# Designing a nanobody against a DUF951 protein

The target is a DUF951 domain-containing protein from Chloroflexota.

Target sequence: MLPDLQLNDRLRLRKPHPCGSYEWTVVRLGADIGLECCKCKRRVLLTRRELSRRLKAILPQGEKNGQ

Starting nanobody (the binder, numbered sequentially along its chain): QVQLQESGGGLVQAGGSLRLSCAASGTTFSINIPGWYRQAPGKERELVASIISEGITYYADSVKGRFTISRDNAKNTVYLQMNSLKPEDTAVYYCAVLPFRGGYYRPDEIYWGQGTQVTVSS

Co-folded model of the target and the binder:
Amino acid sequence: MLPDLQLNDRLRLRKPHPCGSYEWTVVRLGADIGLECCKCKRRVLLTRRELSRRLKAILPQGEKNGQ
Amino acid sequence: QVQLQESGGGLVQAGGSLRLSCAASGTTFSINIPGWYRQAPGKERELVASIISEGITYYADSVKGRFTISRDNAKNTVYLQMNSLKPEDTAVYYCAVLPFRGGYYRPDEIYWGQGTQVTVSS
Repeated sequence: MLPDLQLNDRLRLRKPHPCGSYEWTVVRLGADIGLECCKCKRRVLLTRRELSRRLKAILPQGEKNGQ
Repeated sequence: QVQLQESGGGLVQAGGSLRLSCAASGTTFSINIPGWYRQAPGKERELVASIISEGITYYADSVKGRFTISRDNAKNTVYLQMNSLKPEDTAVYYCAVLPFRGGYYRPDEIYWGQGTQVTVSS
């Protein structure tokens, strides 16, 4: 089950983008979810079902700020 | 239709080299992201190397410094130069292209080649 996503959520996926990064930022919400690679800034579009299969974790937004 | 033809696989002794080639038809590499993946028996297919754009490449940690991906846009061909081969590099190697459509790359629409066997003996 895909949790409620918000714009700018940071996600870690099971398999890397071809640039080698596993981390993505949500840049589009809708029937399909747009993700921007945190390293190379390229955007991918995934269905919610596909994203649910690939999602490893939603990363805390404030974890670095709260140190 | 998109077709990818790999060549250059084979049997090689550890420490040796091979060069894989992937010729594309029905698409170009200029906007799409070409890459090499491999799958060893009993393991999931893994990304080995890709060309994200001119001058920007990715390599898996296990092959960094030993493998080099390159492309020849005039021939619509991507290459994988594999040096200092190790037995753990033994796998079927797949050429793949991540397409760009409608402002986004589409991981669910990756085009795959048929694969070429690389076997590295000790």

Every structure and outcome here is computed, and none has been confirmed by experiment.

## Variant 1

Problem: The binder's CDR2 residue I52 rests on target P18, C19 and R42, and Y58 lies against the target loop at P18, C19 and G20. In CDR3, D108 grazes target E50. Is the combination I52F, Y58N and D108G harmful or helpful?

Solution: Helpful, the prediction suggests, and this becomes the best design so far. F52 keeps the same partners, N58 gives up G20 but hydrogen-bonds to the P18 backbone, and G108 skims target L46, E50 and R54. A broader ring, a new hydrogen bond or less repulsion from E50 could each contribute.

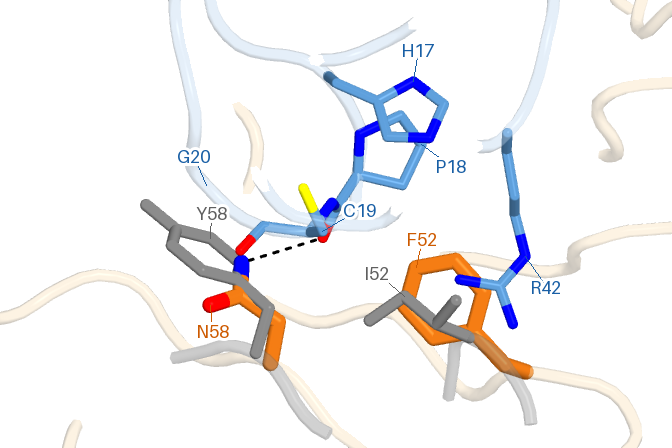
I52F and Y58N beside target P18, C19 and R42, with old side chains gray, new ones orange and target residues blue. Throughout, dashed lines are the polar contacts of just the one model drawn; the description keeps to bonds found in a majority of the models.

## Variant 2

Problem: Binder F52 covers target P18, C19 and R42. In CDR3, Y105 leans on R42 and V44 of a target strand and forms backbone-to-backbone hydrogen bonds with that strand's R43 and L45. Should F52L and Y105S go into the affinity-maturation round?

Solution: No; they are predicted to undermine binding severely. L52 reaches only C19, and S105 keeps the backbone bonds without the packing. Binder F100 now meets target R42, and binder R106 forms a salt bridge with target D32, but these apparently cannot make up for what the smaller side chains lose.

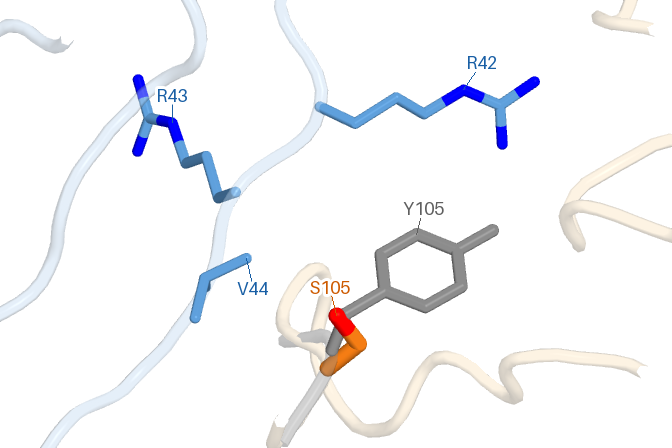
Y105S beside target R42, R43 and V44.

## Variant 3

Problem: Binder F52 and N58 hold target P18 and C19, with F52 also touching R42, while CDR3 residue Y104 lies along target R43, V44 and L45. Would you expect F52V, N58F and Y104E to destabilise the complex?

Solution: Yes, the modelled complex is greatly destabilised, and the changes are dropped. The binder cannot be placed reliably, so any explanation rests on chemistry: valine is smaller than phenylalanine, F58 cannot make asparagine's side-chain hydrogen bond, and E104 brings charge to a partly nonpolar surface.

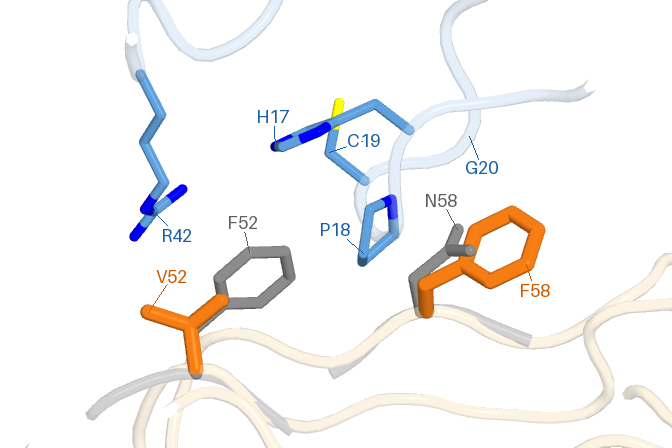
F52V and N58F laid onto the earlier design's pose, near target P18, C19 and R42.

## Variant 4

Problem: In the binder's CDR2, E54 forms a salt bridge with target R42. In CDR3, Y104 lines the target strand, and P107 sits on target V44 and L46 with a backbone hydrogen bond to helix residue R54. Do E54G, Y104F and P107G leave affinity intact?

Solution: No, predicted affinity drops sharply, so variant 1 stays. No dependable pose emerges. Losing the salt bridge, the tyrosine hydroxyl or proline's rigidity could each matter, and the glycines may loosen both loops.

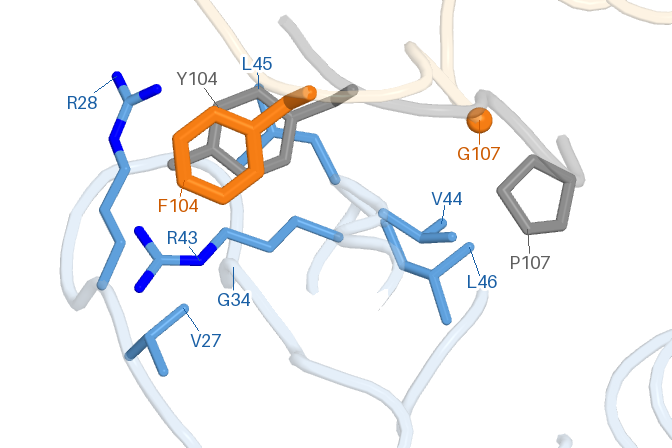
Y104F and P107G near target R43, V44, L45 and L46.

## Variant 5

Problem: R106 in the binder's CDR3 rests against target L45. Is R106Y harmful or helpful?

Solution: Neither, apparently: predicted binding is about the same, and the change is not adopted. Y106 also rests on L45, while binder Y105 loses its contact with target V44. The leucine seems equally well served by arginine's hydrocarbon stem or an aromatic ring.

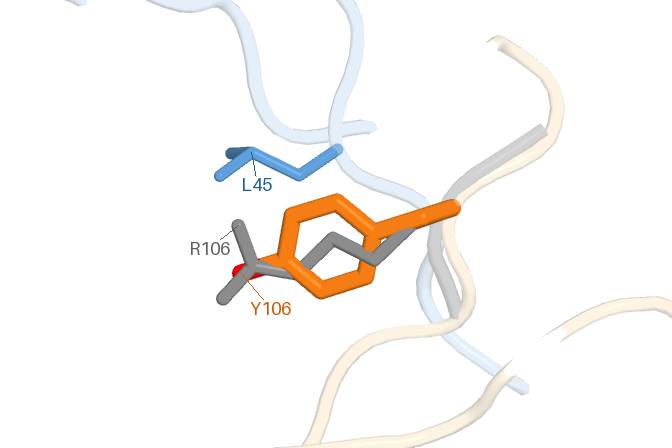
R106Y beside target L45.

## Variant 6

Problem: Binder F52 contacts target P18, C19 and R42, binder E54 pairs with that arginine, and binder G108 brushes target L46, E50 and R54. Should F52I, E54Y and G108N go into affinity maturation?

Solution: No; modelled binding is much weaker. I52 retains P18 and C19 but loses R42, Y54 finds no lasting partner, and N108 only grazes target T47, E50 and R54. Both CDR2 positions let go of R42, a plausible reason for the decline.

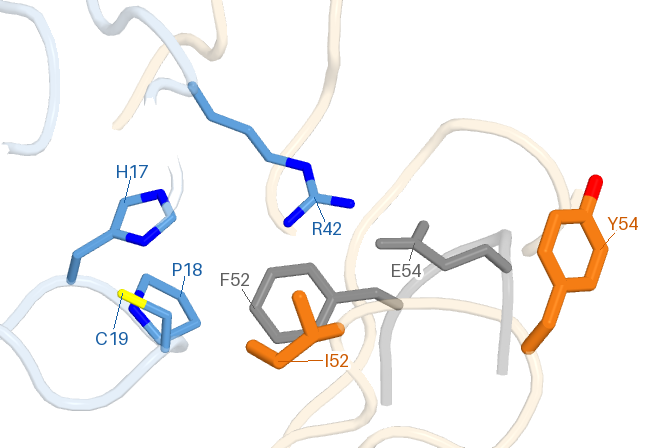
F52I and E54Y near target P18, C19 and R42.

## Variant 7

Problem: S50 in the binder's CDR2 sits against target P18 and hydrogen-bonds to its backbone. Would you expect S50D to destabilise the complex?

Solution: Yes, the complex is predicted to be far less stable, so serine stays. The new contacts are uncertain because the binder has no convincing placement. Proline's backbone can only accept a hydrogen bond, which serine can donate and charged aspartate cannot. The change probably also forces a charge into a snug space.

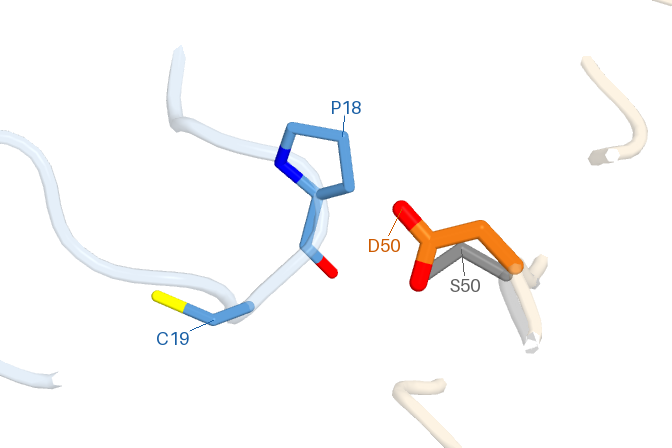
S50D laid onto the earlier design's pose, beside target P18 and C19.

## Variant 8

Problem: Binder F52 spans the target's loop, at P18 and C19, and its strand, at R42. Does F52T leave affinity intact?

Solution: No, computed affinity falls steeply, and F52 is retained. Although no trustworthy pose results, this lone change shows that position 52 matters. A short, polar threonine presumably cannot replace the broad face that phenylalanine offers to proline and arginine.

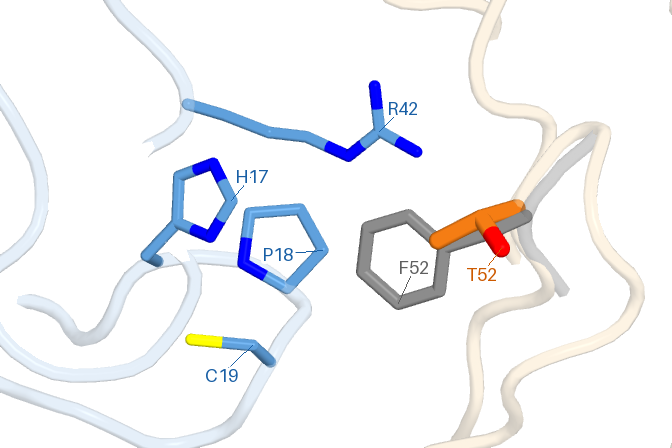
F52T among target H17, P18, C19 and R42.

## Variant 9

Problem: Binder F52 touches target P18, C19 and R42, and binder N58 hydrogen-bonds to the P18 backbone. Is F52S with N58D harmful or helpful?

Solution: Very harmful, according to the prediction, and neither is kept. The pose is too uncertain to interpret. Serine probably sacrifices the ring's packing, while aspartate has asparagine's shape without its hydrogen-bond donor. Given variant 8, F52S might suffice to explain the loss.

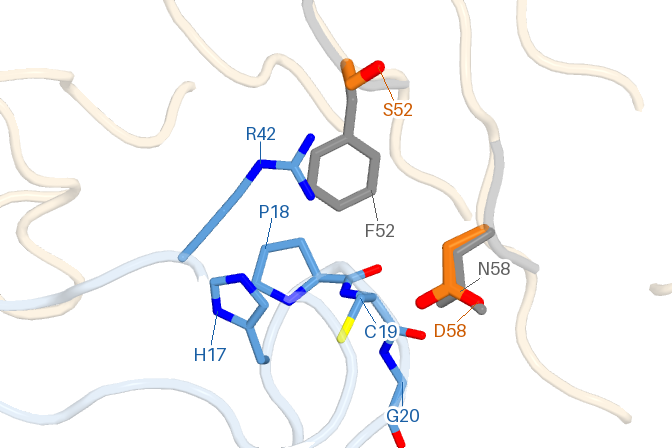
F52S and N58D laid onto the earlier design's pose, near target P18, C19, G20 and R42.

## Variant 10

Problem: I33 in the binder's CDR1 touches target P18. Binder Y104 lies along target R43 to L45, and binder R106 also meets L45. Should I33Y, Y104S and R106M go into affinity maturation?

Solution: No; they are expected to weaken binding greatly. With no credible placement of the binder, the cause remains open. Tyrosine may crowd the space around P18, and serine may leave the strand uncovered.

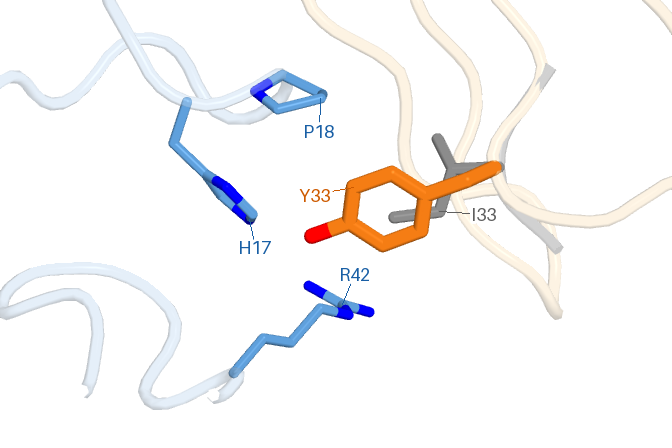
I33Y laid onto the earlier design's pose, near target H17, P18 and R42.

## Variant 11

Problem: Binder F52 and Y105 both touch target R42, with F52 also on target P18 and C19 and Y105 on V44. Would you expect F52E and Y105D to destabilise the complex?

Solution: Yes, strong destabilisation is predicted, and variant 1 remains the best design so far. No reliable contacts can be read. Acids near an arginine might look attractive, but any charge attraction seems insufficient to repay the removal of both rings.

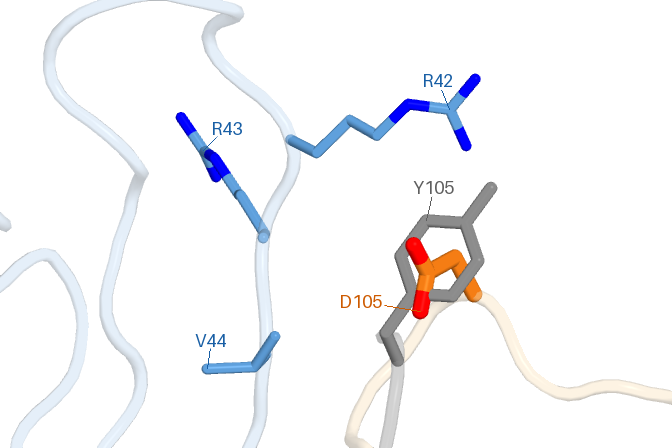
Y105D beside target R42, R43 and V44.

## Variant 12

Problem: Binder Y105 leans on target R42 and V44 while pairing with the strand's backbone, and binder R106 touches target L45. Do Y105E and R106Y leave affinity intact?

Solution: No, predicted affinity actually rises by a large margin, making this the best design so far. E105 preserves the backbone bonds and packing, and now touches and hydrogen-bonds to target H17. Y106 stays on L45. Since R106Y alone makes little difference, Y105E is the likelier source, though the two may cooperate. Glutamate seems long enough to lie along the strand while offering its carboxylate to the histidine.

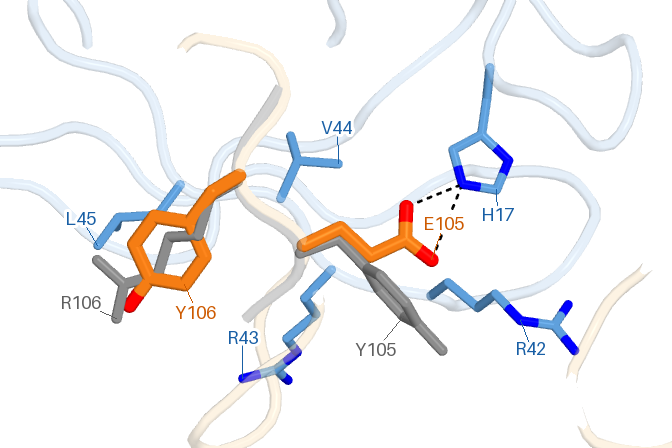
Y105E and R106Y with target H17 and R42 to L45.

## Variant 13

Problem: Binder N58 hydrogen-bonds to the backbone of target P18, and binder E105 to target H17. Is restoring the starting residues, through N58Y and E105Y, harmful or helpful?

Solution: Harmful, in the prediction, so variant 12 stands. Y58 lies on target P18, C19 and G20 without the hydrogen bond. Y105 keeps target R42 and the backbone pairing but loses H17 and V44. Well-placed polar groups appear to be worth more than bulk here.

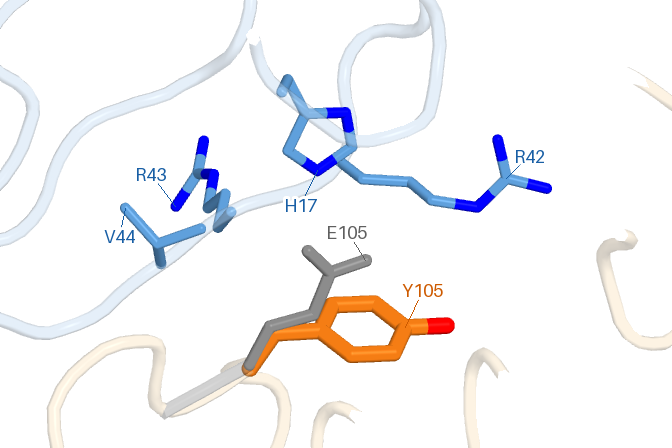
E105Y near target H17, R42, R43 and V44.

## Variant 14

Problem: Binder F52 now contacts target H17 as well as P18, C19 and R42. Binder N58 holds P18 and C19, and binder G108 skims target L46, E50 and R54. Should F52G, N58L and G108H go into affinity maturation?

Solution: No; they lower predicted binding. The binder shifts: G52 scarcely reaches R42, L58 meets C19 and R42, and H108 rests on E50. Binder S50 and I56 gain hydrogen bonds to R42, and Y104 reaches target V27. However, P18 loses its contact with binder I33 and its hydrogen bond from S50, and binder R45 loses its backbone bond to target K15. The new arrangement seems only partly to replace the grip on the loop.

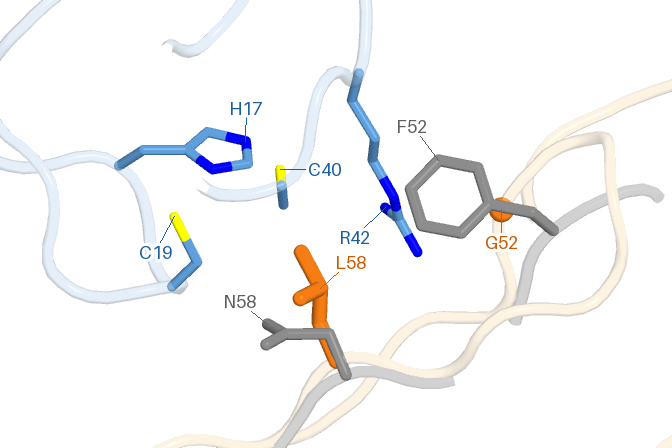
F52G and N58L near target H17, C19, C40 and R42, with the old binder laid onto the new pose.

## Variant 15

Problem: In the binder's CDR3, E105 links target H17 with the strand, P107 contacts target V44, L46 and R54, and G108 lies near target E50. Would you expect E105L, P107I and G108D to destabilise the complex?

Solution: Yes, computed stability is far lower, and the changes are discarded. The binder's position is unresolved. Leucine's side chain cannot hydrogen-bond to H17, isoleucine lacks proline's constraint, and aspartate may repel E50; any of these could be responsible.

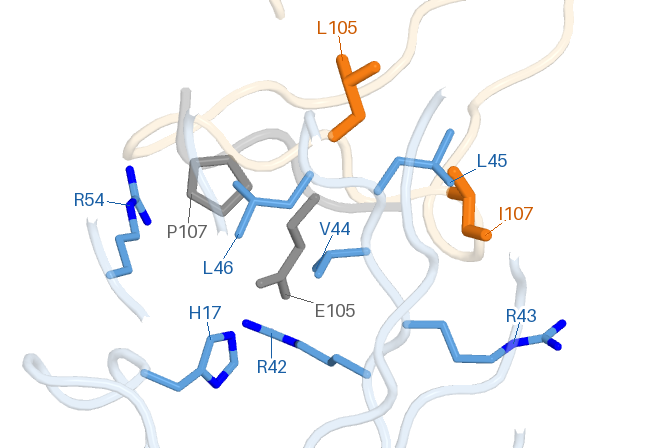
E105L and P107I near target H17, R42, V44, L46 and R54.

## Variant 16

Problem: Binder F52 nestles against target H17, P18, C19 and R42. Does F52I leave affinity intact?

Solution: No, modelled affinity drops, and phenylalanine stays. I52 makes only glancing contact with R42, and a new salt bridge from binder E105 to that arginine apparently fails to compensate. Hydrophobicity alone seems insufficient without the ring's reach and flat face.

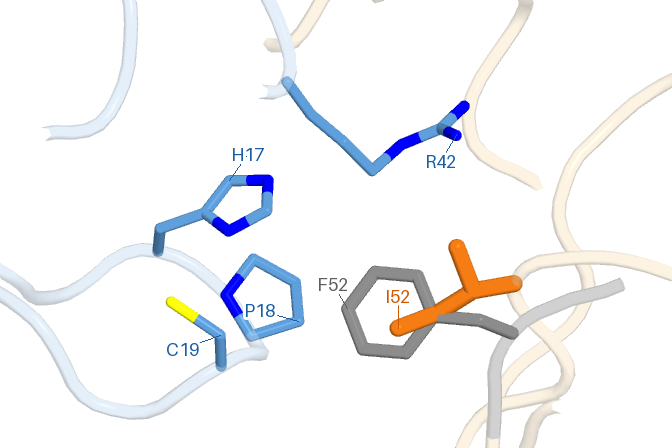
F52I among target H17, P18, C19 and R42.

## Variant 17

Problem: F29 in the binder's CDR1 has no consistent contact with the target. Is F29L harmful or helpful?

Solution: Helpful, apparently: predicted binding improves, and the change is kept. L29 makes no lasting contact either, so the contacts do not explain the gain.

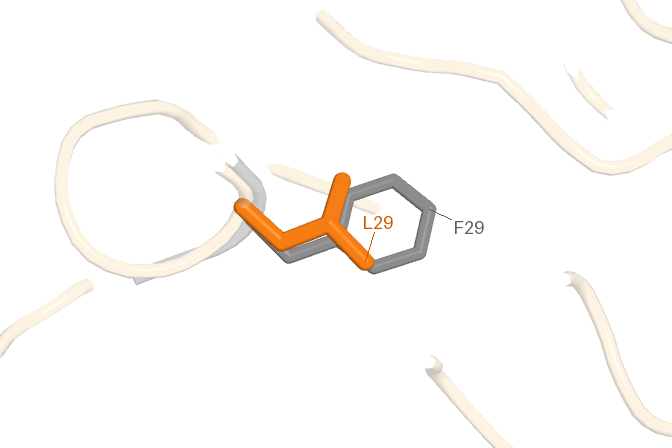
F29L, with no target residue close enough to be drawn.

## The final design and what the target favors

Variant 17 is the best overall. It carries F29L, I52F, Y58N, Y105E, R106Y and D108G, has a confidently modelled interface, and is predicted to bind far better than the starting nanobody.

Final sequence: QVQLQESGGGLVQAGGSLRLSCAASGTTLSINIPGWYRQAPGKERELVASIFSEGITNYADSVKGRFTISRDNAKNTVYLQMNSLKPEDTAVYYCAVLPFRGGYEYPGEIYWGQGTQVTVSS

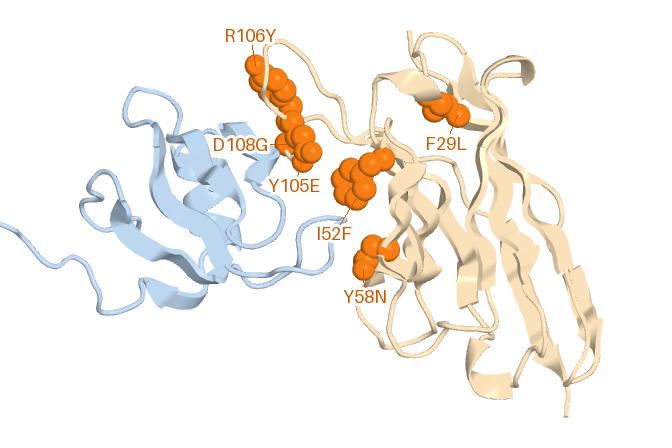
The whole final complex, with the target pale blue, the binder pale orange and side chains that differ from the start as orange spheres.

The predictions favor a binder that holds both the target's loop around P18 and its strand from R42 to L46. Binder I33, L47, F52 and L98 surround P18 with nonpolar surface, while S50 and N58 supply neutral hydrogen-bond donors to its backbone. Single changes support phenylalanine at 52 and serine at 50; the evidence for asparagine at 58 comes only from combinations.

Along the strand, the predictions favor backbone pairing at binder position 105, with a glutamate that reaches target H17. Binder Y104 and P107 provide packing on either side, and position 106 accepts arginine or tyrosine. Binder E44 and E54 form salt bridges with target K15 and R42, respectively, although neither is tested alone. Nor is glycine at 108, while leucine at 29 is favored for reasons that remain unclear.

The clearest things to avoid are a smaller, nonaromatic side chain at binder position 52 and aspartate at 50. More tentatively, the predictions argue against giving up the hydrogen bonds at 58 and 105, the acid at 54, the tyrosine at 104 or the proline at 107.